Editing a minibinder against a DUF892 family protein

An arginine stands out at this site on a bacterial DUF892 family protein, the only charged side chain on a mostly helical patch of nonpolar residues and glutamines.

Target sequence: MNPTKRYLQTLLTYYEEEVSGETYFLGLAEHFVEHKKLMLLAKVERYAAQSVLPLLEKYALSPRDESILKAEGEEAIQQHQNMGWLQFMAHIVQRYPDYLDEFLALQAMAPKEDHLALKILTEHEVAAIDFARREIAGDPDSLDSLNQYLQR

Starting 65-residue minibinder: SFEDLSVDDRIALVVAISDADFDAFIERTGMTPEETEELLEENPEAVEGGRLSLRELKERLRESR

The predicted pose of the binder on its target:
């Protein structure tokens, strides 16, 4: 099946957002005692972005310059840098299911041969949401969600 | 106390604080506004960094009576 222009534009946009997301979480780590947990979330963003790089190469898609993507991630830090930790976890639990829905919609647009990489992209949001729920629950093993995702 | 809530009730409380809207939490748990106020007083870490201070959250709960 030939990919649509909408699929390719959406794929590229979501890759770029994951690159920005790494910088966003790294920057937030400077504002929270839980900096190691935020550094792990940044690794999850990077891993998710890397999972679709073969698709960008396959379709000759050219992301915008990395410095621009990092600047966009840095701009987003101020939105959440002054939140309490549990308030930020609640933000993830409330808002990230919308992102999960977007990644599922991207998979539905995709040729079947792209689904393996796109599932890895989708699963990083599942991992992040599960982590945030466990943090609110006081689960001492909350990082298992992120670590298991990264060991795939 | 916060620790006595089920996991889902804890999440609902933190979300209610973040949204400054306790209707879903009260419906889910059956707690009164007064009981909810005491829960907020006992768990300042759940209130810290939110949109409204503890005082403002209490005022909202008292007006719903």
């Amino acid at each position: 099946m030939n990919p649509t222009k909408r699929y390719l534009q959406t794929l590229l946009t979501y890759y770029e957002e994951e690159v920005s997301g790494e910088t966003y979480f790294l920057g937030l780590a400077e504002h929270f005692v839980e900096h190691k947990k935020l550094m792990l979330l940044a690794k999850v963003e990077r891993y998710a972005a890397q999972s679709v790089l073969p698709l960008l190469e396959k379709y000759a898609l050219s992301p915008r310059d990395e410095s621009i993507l990092k600047a966009e991630g840095e701009e987003a830090i101020q939105q959440h840098q002054n939140m309490g930790w549990l308030q930020f976890m609640a933000h993830i639990v409330q808002r990230y299911p919308d992102y999960l829905d977007e990644f599922l919609a991207l998979q539905a647009m995709a040729p079947k041969e792209d689904h393996l990489a796109l599932k890895i992209l989708t699963e990083h949001e599942v991992a992040a949401i599960d982590f945030a729920r466990r943090e609110i629950a006081g689960d001492p093993d909350s990082l298992d969600s992120l670590n298991q995702y990264l060991q795939r | 106390s916060f620790e006595d809530l089920s996991v889902d009730d804890r999440i609902a409380l933190v979300v209610a604080i973040s949204d400054a809207d306790f209707d879903a939490f009260i419906e889910r748990t059956g707690m009164t506004p007064e009981e909810t106020e005491e829960l907020l007083e006992e768990n300042p870490e759940a209130v810290e960094g939110g949109r409204l201070s503890l005082r403002e959250l209490k005022e909202r709960l008292r007006e719903s009576r």

All structures and outcomes here were computed, not measured.

That arginine, target R133, began in a salt bridge with binder D8. Along the binder's first helix, V7, R10, I11 and V14 covered target L86, R133, I136 and A137, while binder V15 and D19 met target Q94. The binder's fourth helix reached target Q87. Every edit below was to the binder.

Round 1 made V14L, where valine had rested against target L86 and I136. The edit was predicted to leave the binder holding the target far more tightly, and this became the current lead. Leucine also reached target A90, while binder F2 settled against target L86 and binder R10 engaged target I136. The longer side chain probably filled the nonpolar patch better.

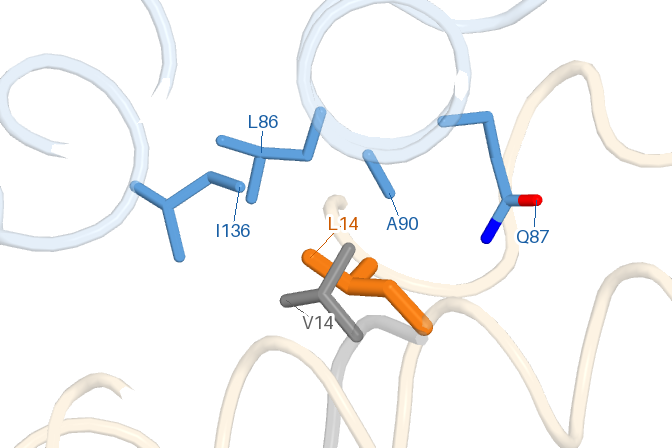
V14L beside target L86, Q87, A90 and I136, with the old side chain gray, the new one orange and target residues blue. Here and below, any dashes link polar atoms that lie close in one sampled model; the text follows the consensus of the predictions, so the two can differ.

Round 2 combined A46N, E48A and G49I in the fourth helix. The A46 backbone had hydrogen-bonded to target Q87, while E48 and G49 skimmed the surface around target G84. The variant looked like a far worse binder than the current lead in the prediction. The hydrogen bond disappeared and I49 found no steady partner, suggesting that the larger side chains fitted poorly.

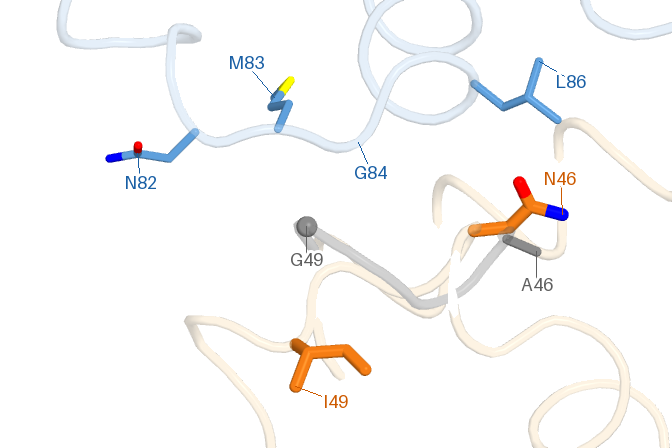
A46N and G49I near target N82, M83, G84 and L86.

Round 3 paired L14Y with E45N. L14 had covered target L86, A90 and I136, and E45 had leaned on target L86. Predicted binding went down sharply. Tyrosine kept leucine's partners, but N45 only grazed target L86, and binder R10 lost target A137. Either the bulky ring or the shorter asparagine could have been responsible.

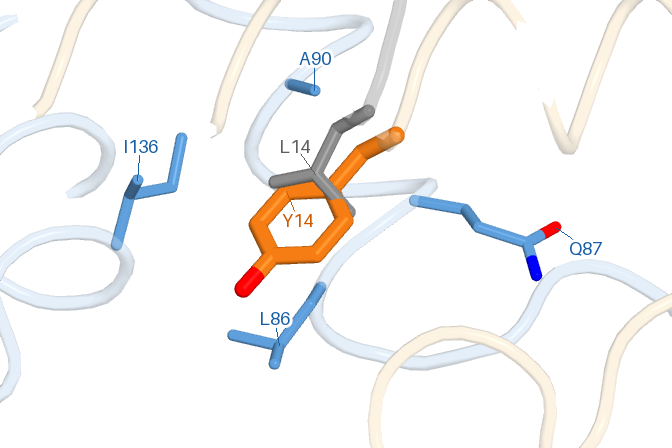
L14Y among target L86, Q87, A90 and I136.

Round 4 tried F2K, in the loop before the first helix, where phenylalanine had touched target L86. The edit left the modelled binder holding far less tightly. No reliable placement emerged, perhaps because charged lysine was a poor partner for leucine.

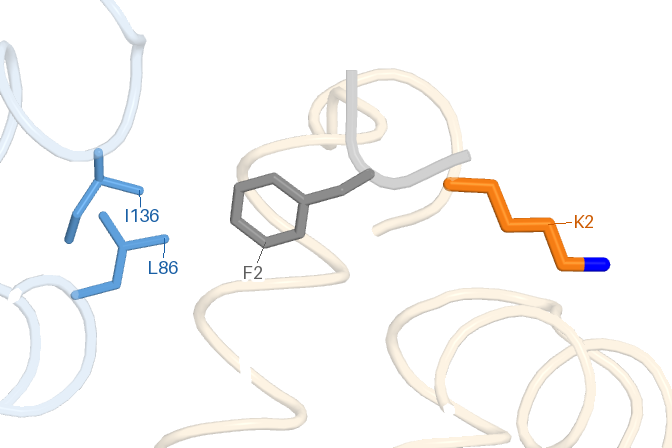
F2K overlaid on the earlier pose, with target L86 and I136.

Round 5 made F2V, replacing the same ring against target L86. This variant looked like a much weaker binder in the model. Its placement was also uncertain, suggesting that the position needed reach as well as nonpolar character.

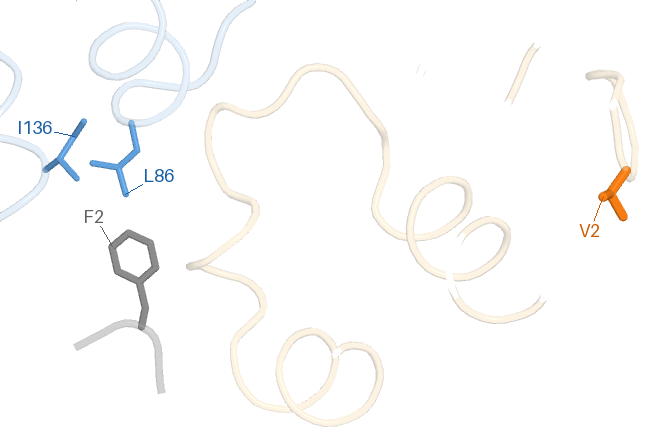
F2V overlaid on the earlier pose, with target L86 and I136.

Round 6 combined F2I, A46G and E48L. On the target, F2 had touched L86, A46 had hydrogen-bonded to Q87, and E48 had brushed G84 and Q87. Computed binding fell steeply. Glycine preserved the backbone bond, but neither I2 nor L48 made steady contact. Losing the ring was a plausible cause, though not isolated here.

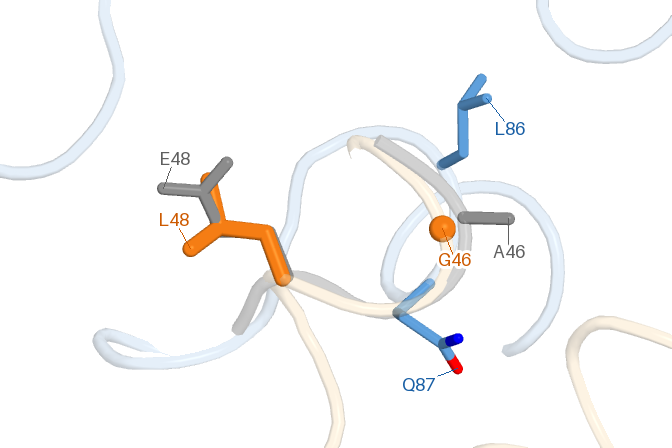
A46G and E48L near target L86 and Q87.

Round 7 brought D8Y, S18Q and E48A. D8 had paired with target R133, while S18 and E48 had grazed target Q87. Together, the edits were predicted to loosen binding greatly. Q18 hydrogen-bonded to target Q87 and the A48 backbone to target G84, but the salt bridge vanished. The new bonds apparently could not replace the charge pair.

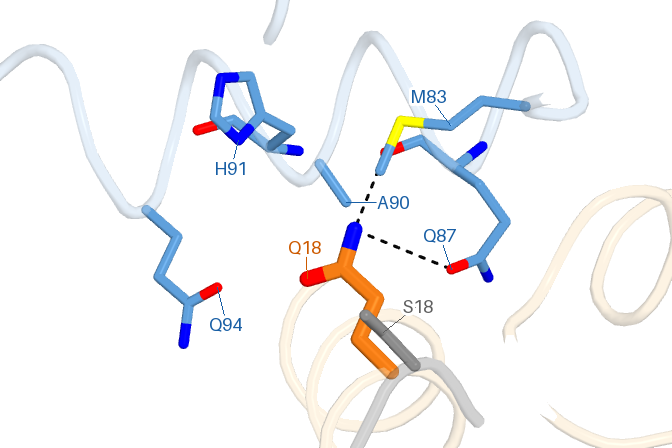
S18Q with target M83, Q87, A90, H91 and Q94.

Round 8 made R10G. Arginine had lain against target I136 and A137, hydrogen-bonding to their backbone. The modelled variant looked far worse than the current lead. It could not be placed confidently; glycine removed those side-chain bonds and may also have destabilized the binder's helix.

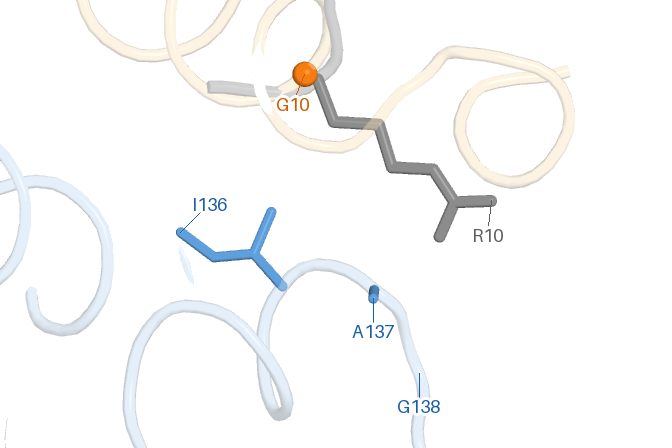
R10G beside target I136, A137 and G138.

Round 9 paired D8E with L14M, changing the partner of target R133 and the leucine over target L86, A90 and I136. Expected binding dropped sharply. Glutamate kept the salt bridge, but methionine traded target A90 for Q87, and the contacts that binder F2 and R10 had gained in round 1 disappeared. Flexible methionine may have seated the helix less well.

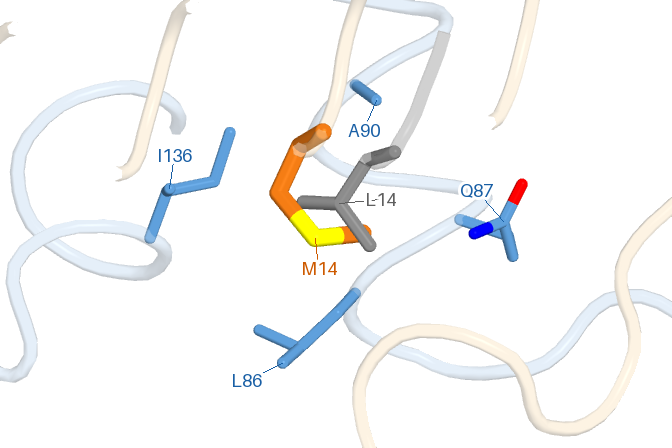
L14M among target L86, Q87, A90 and I136.

Round 10 combined S18R, I26M and E48N. S18 and E48 had lightly touched target Q87, while I26, in the second helix, had no steady target contact. The edits were predicted to tighten binding, and all three entered the current lead. The new residues scarcely met the target, but binder L14 gained a backbone hydrogen bond to target Q87 as binder I11 left target R133. A subtle repositioning may have helped, with no single edit identifiable as the cause.

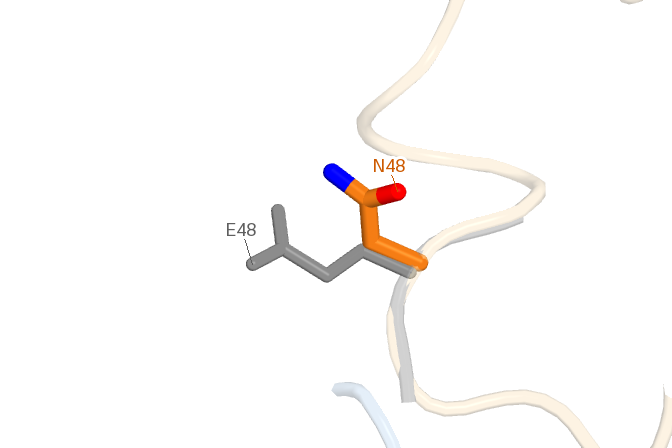
E48N, with no target residue close enough to draw.

Round 11 tried G49S, where glycine now shared a backbone hydrogen bond with target G84. The variant looked like a far poorer binder in the prediction. Serine kept that bond and pressed against target G84 and Q87, but binder F2 lost target L86, which may have outweighed the gain.

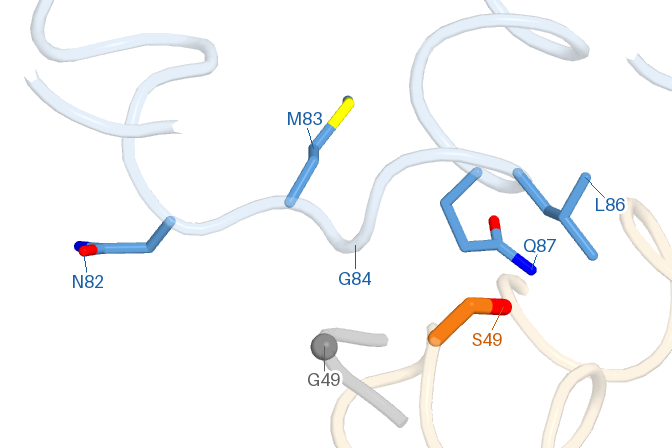
G49S near target G84, L86 and Q87.

Round 12 paired N43S with G49S. N43 sat in a loop without steady target contact, and G49 had its backbone bond to target G84. Predicted binding went up, and both edits joined the current lead. S49 kept the bond and nestled against target G84, L86 and Q87, while binder F2 held its contact. S43 stayed off the target, yet was the only difference from round 11, so it perhaps helped the loop accommodate S49.

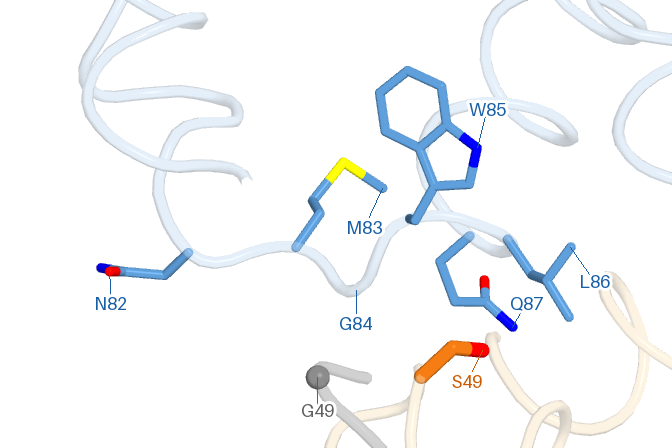
G49S near target G84, W85, L86 and Q87.

Round 13 made K58R in the fifth helix, where lysine had no lasting target partner. The edit left the modelled binder holding about as tightly, and was not kept. Arginine found no partner either, consistent with a position outside the interface.

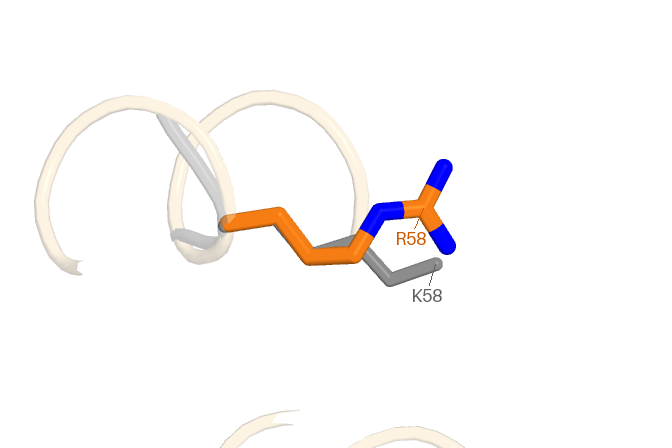
K58R, with no target residue near enough to show.

Round 14 combined R10L, I11V and R18T. On the target, R10 had gripped I136 and A137, I11 had covered V93 and I136, and R18 had brushed Q87. The computed variant looked much worse than the current lead. T18 hydrogen-bonded to target Q87 and V11 met target A90 and V93, but L10 merely touched target I136, and binder F2 and S49 lost target L86. Losing arginine's hydrogen bonds probably contributed.

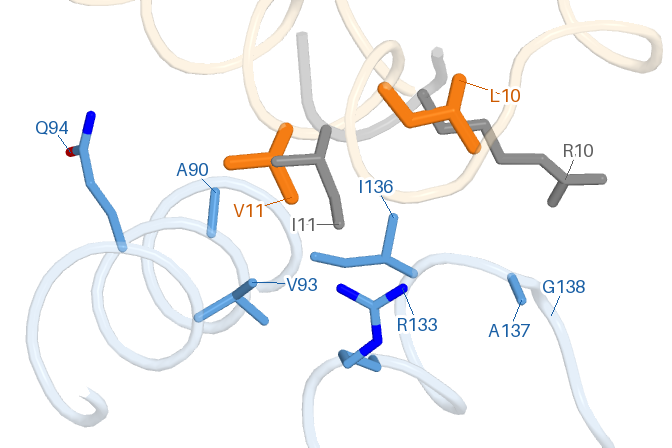
I11V and R10L with target A90, V93, R133, I136 and A137.

Round 15 tried V7W, where valine had sat against target R133 and A137. Predicted binding fell a long way. The binder adopted a different pose, with tryptophan against target L116, K119 and E123, suggesting that the ring did not fit the original site.

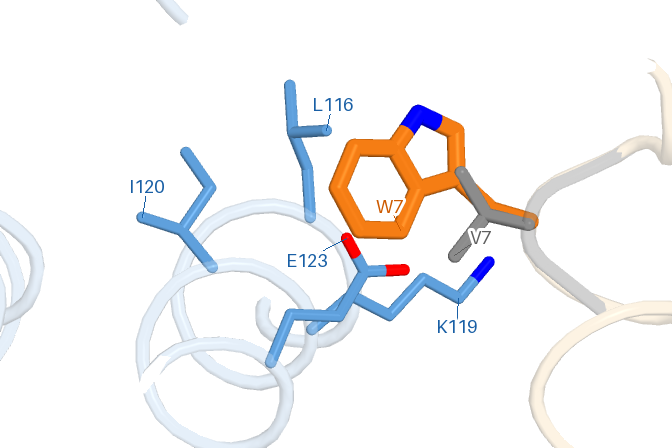
V7W with target L116, K119, I120 and E123, the old binder overlaid on the new pose.

Round 16 brought L14N, E45Y and S49N, replacing residues that had all touched target L86. The edits were expected to leave binding far weaker. No dependable pose emerged to separate their effects, though polar asparagine at position 14 seemed ill suited to the nonpolar patch.

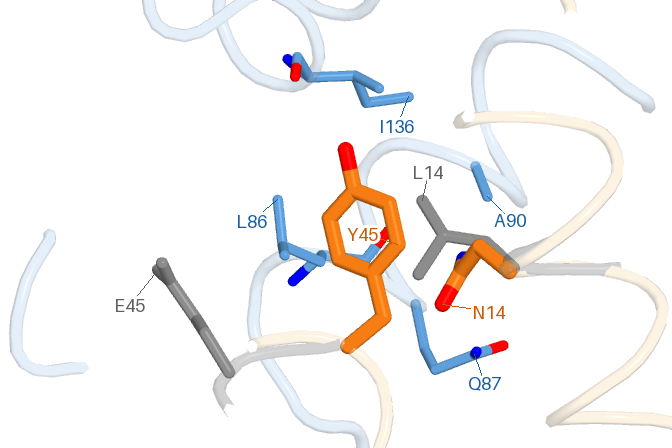
L14N and E45Y overlaid on the earlier pose, with target L86, Q87, A90 and I136.

Round 17 paired L14A with V15Q. L14 had spanned target L86, A90 and I136, and V15 had rested on target Q94. The variant looked like a much poorer binder in the model. Its placement was uncertain; alanine was probably too short to fill the patch, though V15Q may also have mattered.

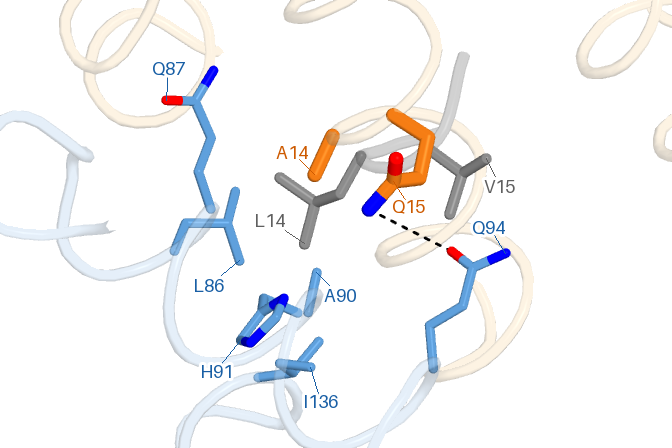
L14A and V15Q with target L86, A90, Q94 and I136.

Round 18 made R18E, where arginine had only grazed target Q87. Computed binding went down. Glutamate grazed the same residue, so the contacts did not explain the loss, although the charge reversal might have.

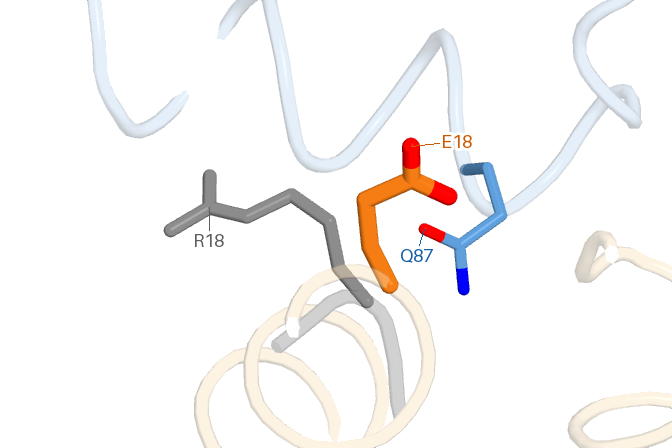
R18E beside target Q87.

The best design came from round 12, carrying V14L, S18R, I26M, N43S, E48N and G49S. It had a confidently modelled interface and was predicted to bind far better than the start.

Final sequence: SFEDLSVDDRIALLVAIRDADFDAFMERTGMTPEETEELLEESPEAVNSGRLSLRELKERLRESR

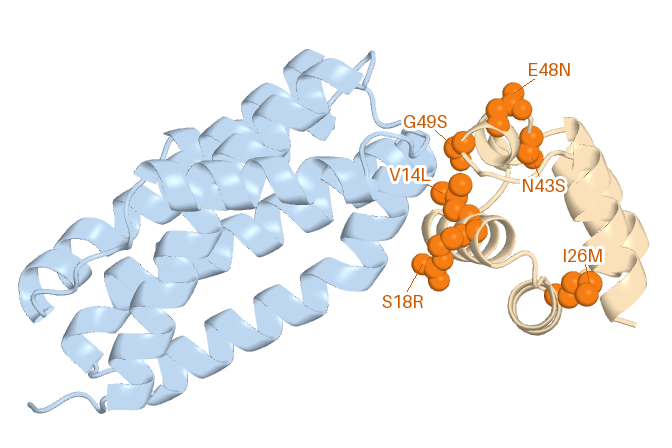
The final complex, with the target pale blue, the binder pale orange and side chains changed from the start as orange spheres.

The predictions favored a first helix with closely fitted nonpolar side chains: leucine at binder position 14 over target L86, A90 and I136, supported by binder V7, I11 and V15, with phenylalanine at position 2 reaching target L86. Around that core, they favored arginine at binder position 10 for the backbone of target I136 and A137, and an acidic residue at position 8 facing target R133. In the fourth helix, they favored binder E45 against target L86 and a small residue at position 49 beside target G84, with serine helping only alongside N43S. They argued against bulk at position 7, removing the ring at 2 or the arginine at 10, and glutamate at 18. Every variant that replaced L14 also fared far worse, though each carried other edits.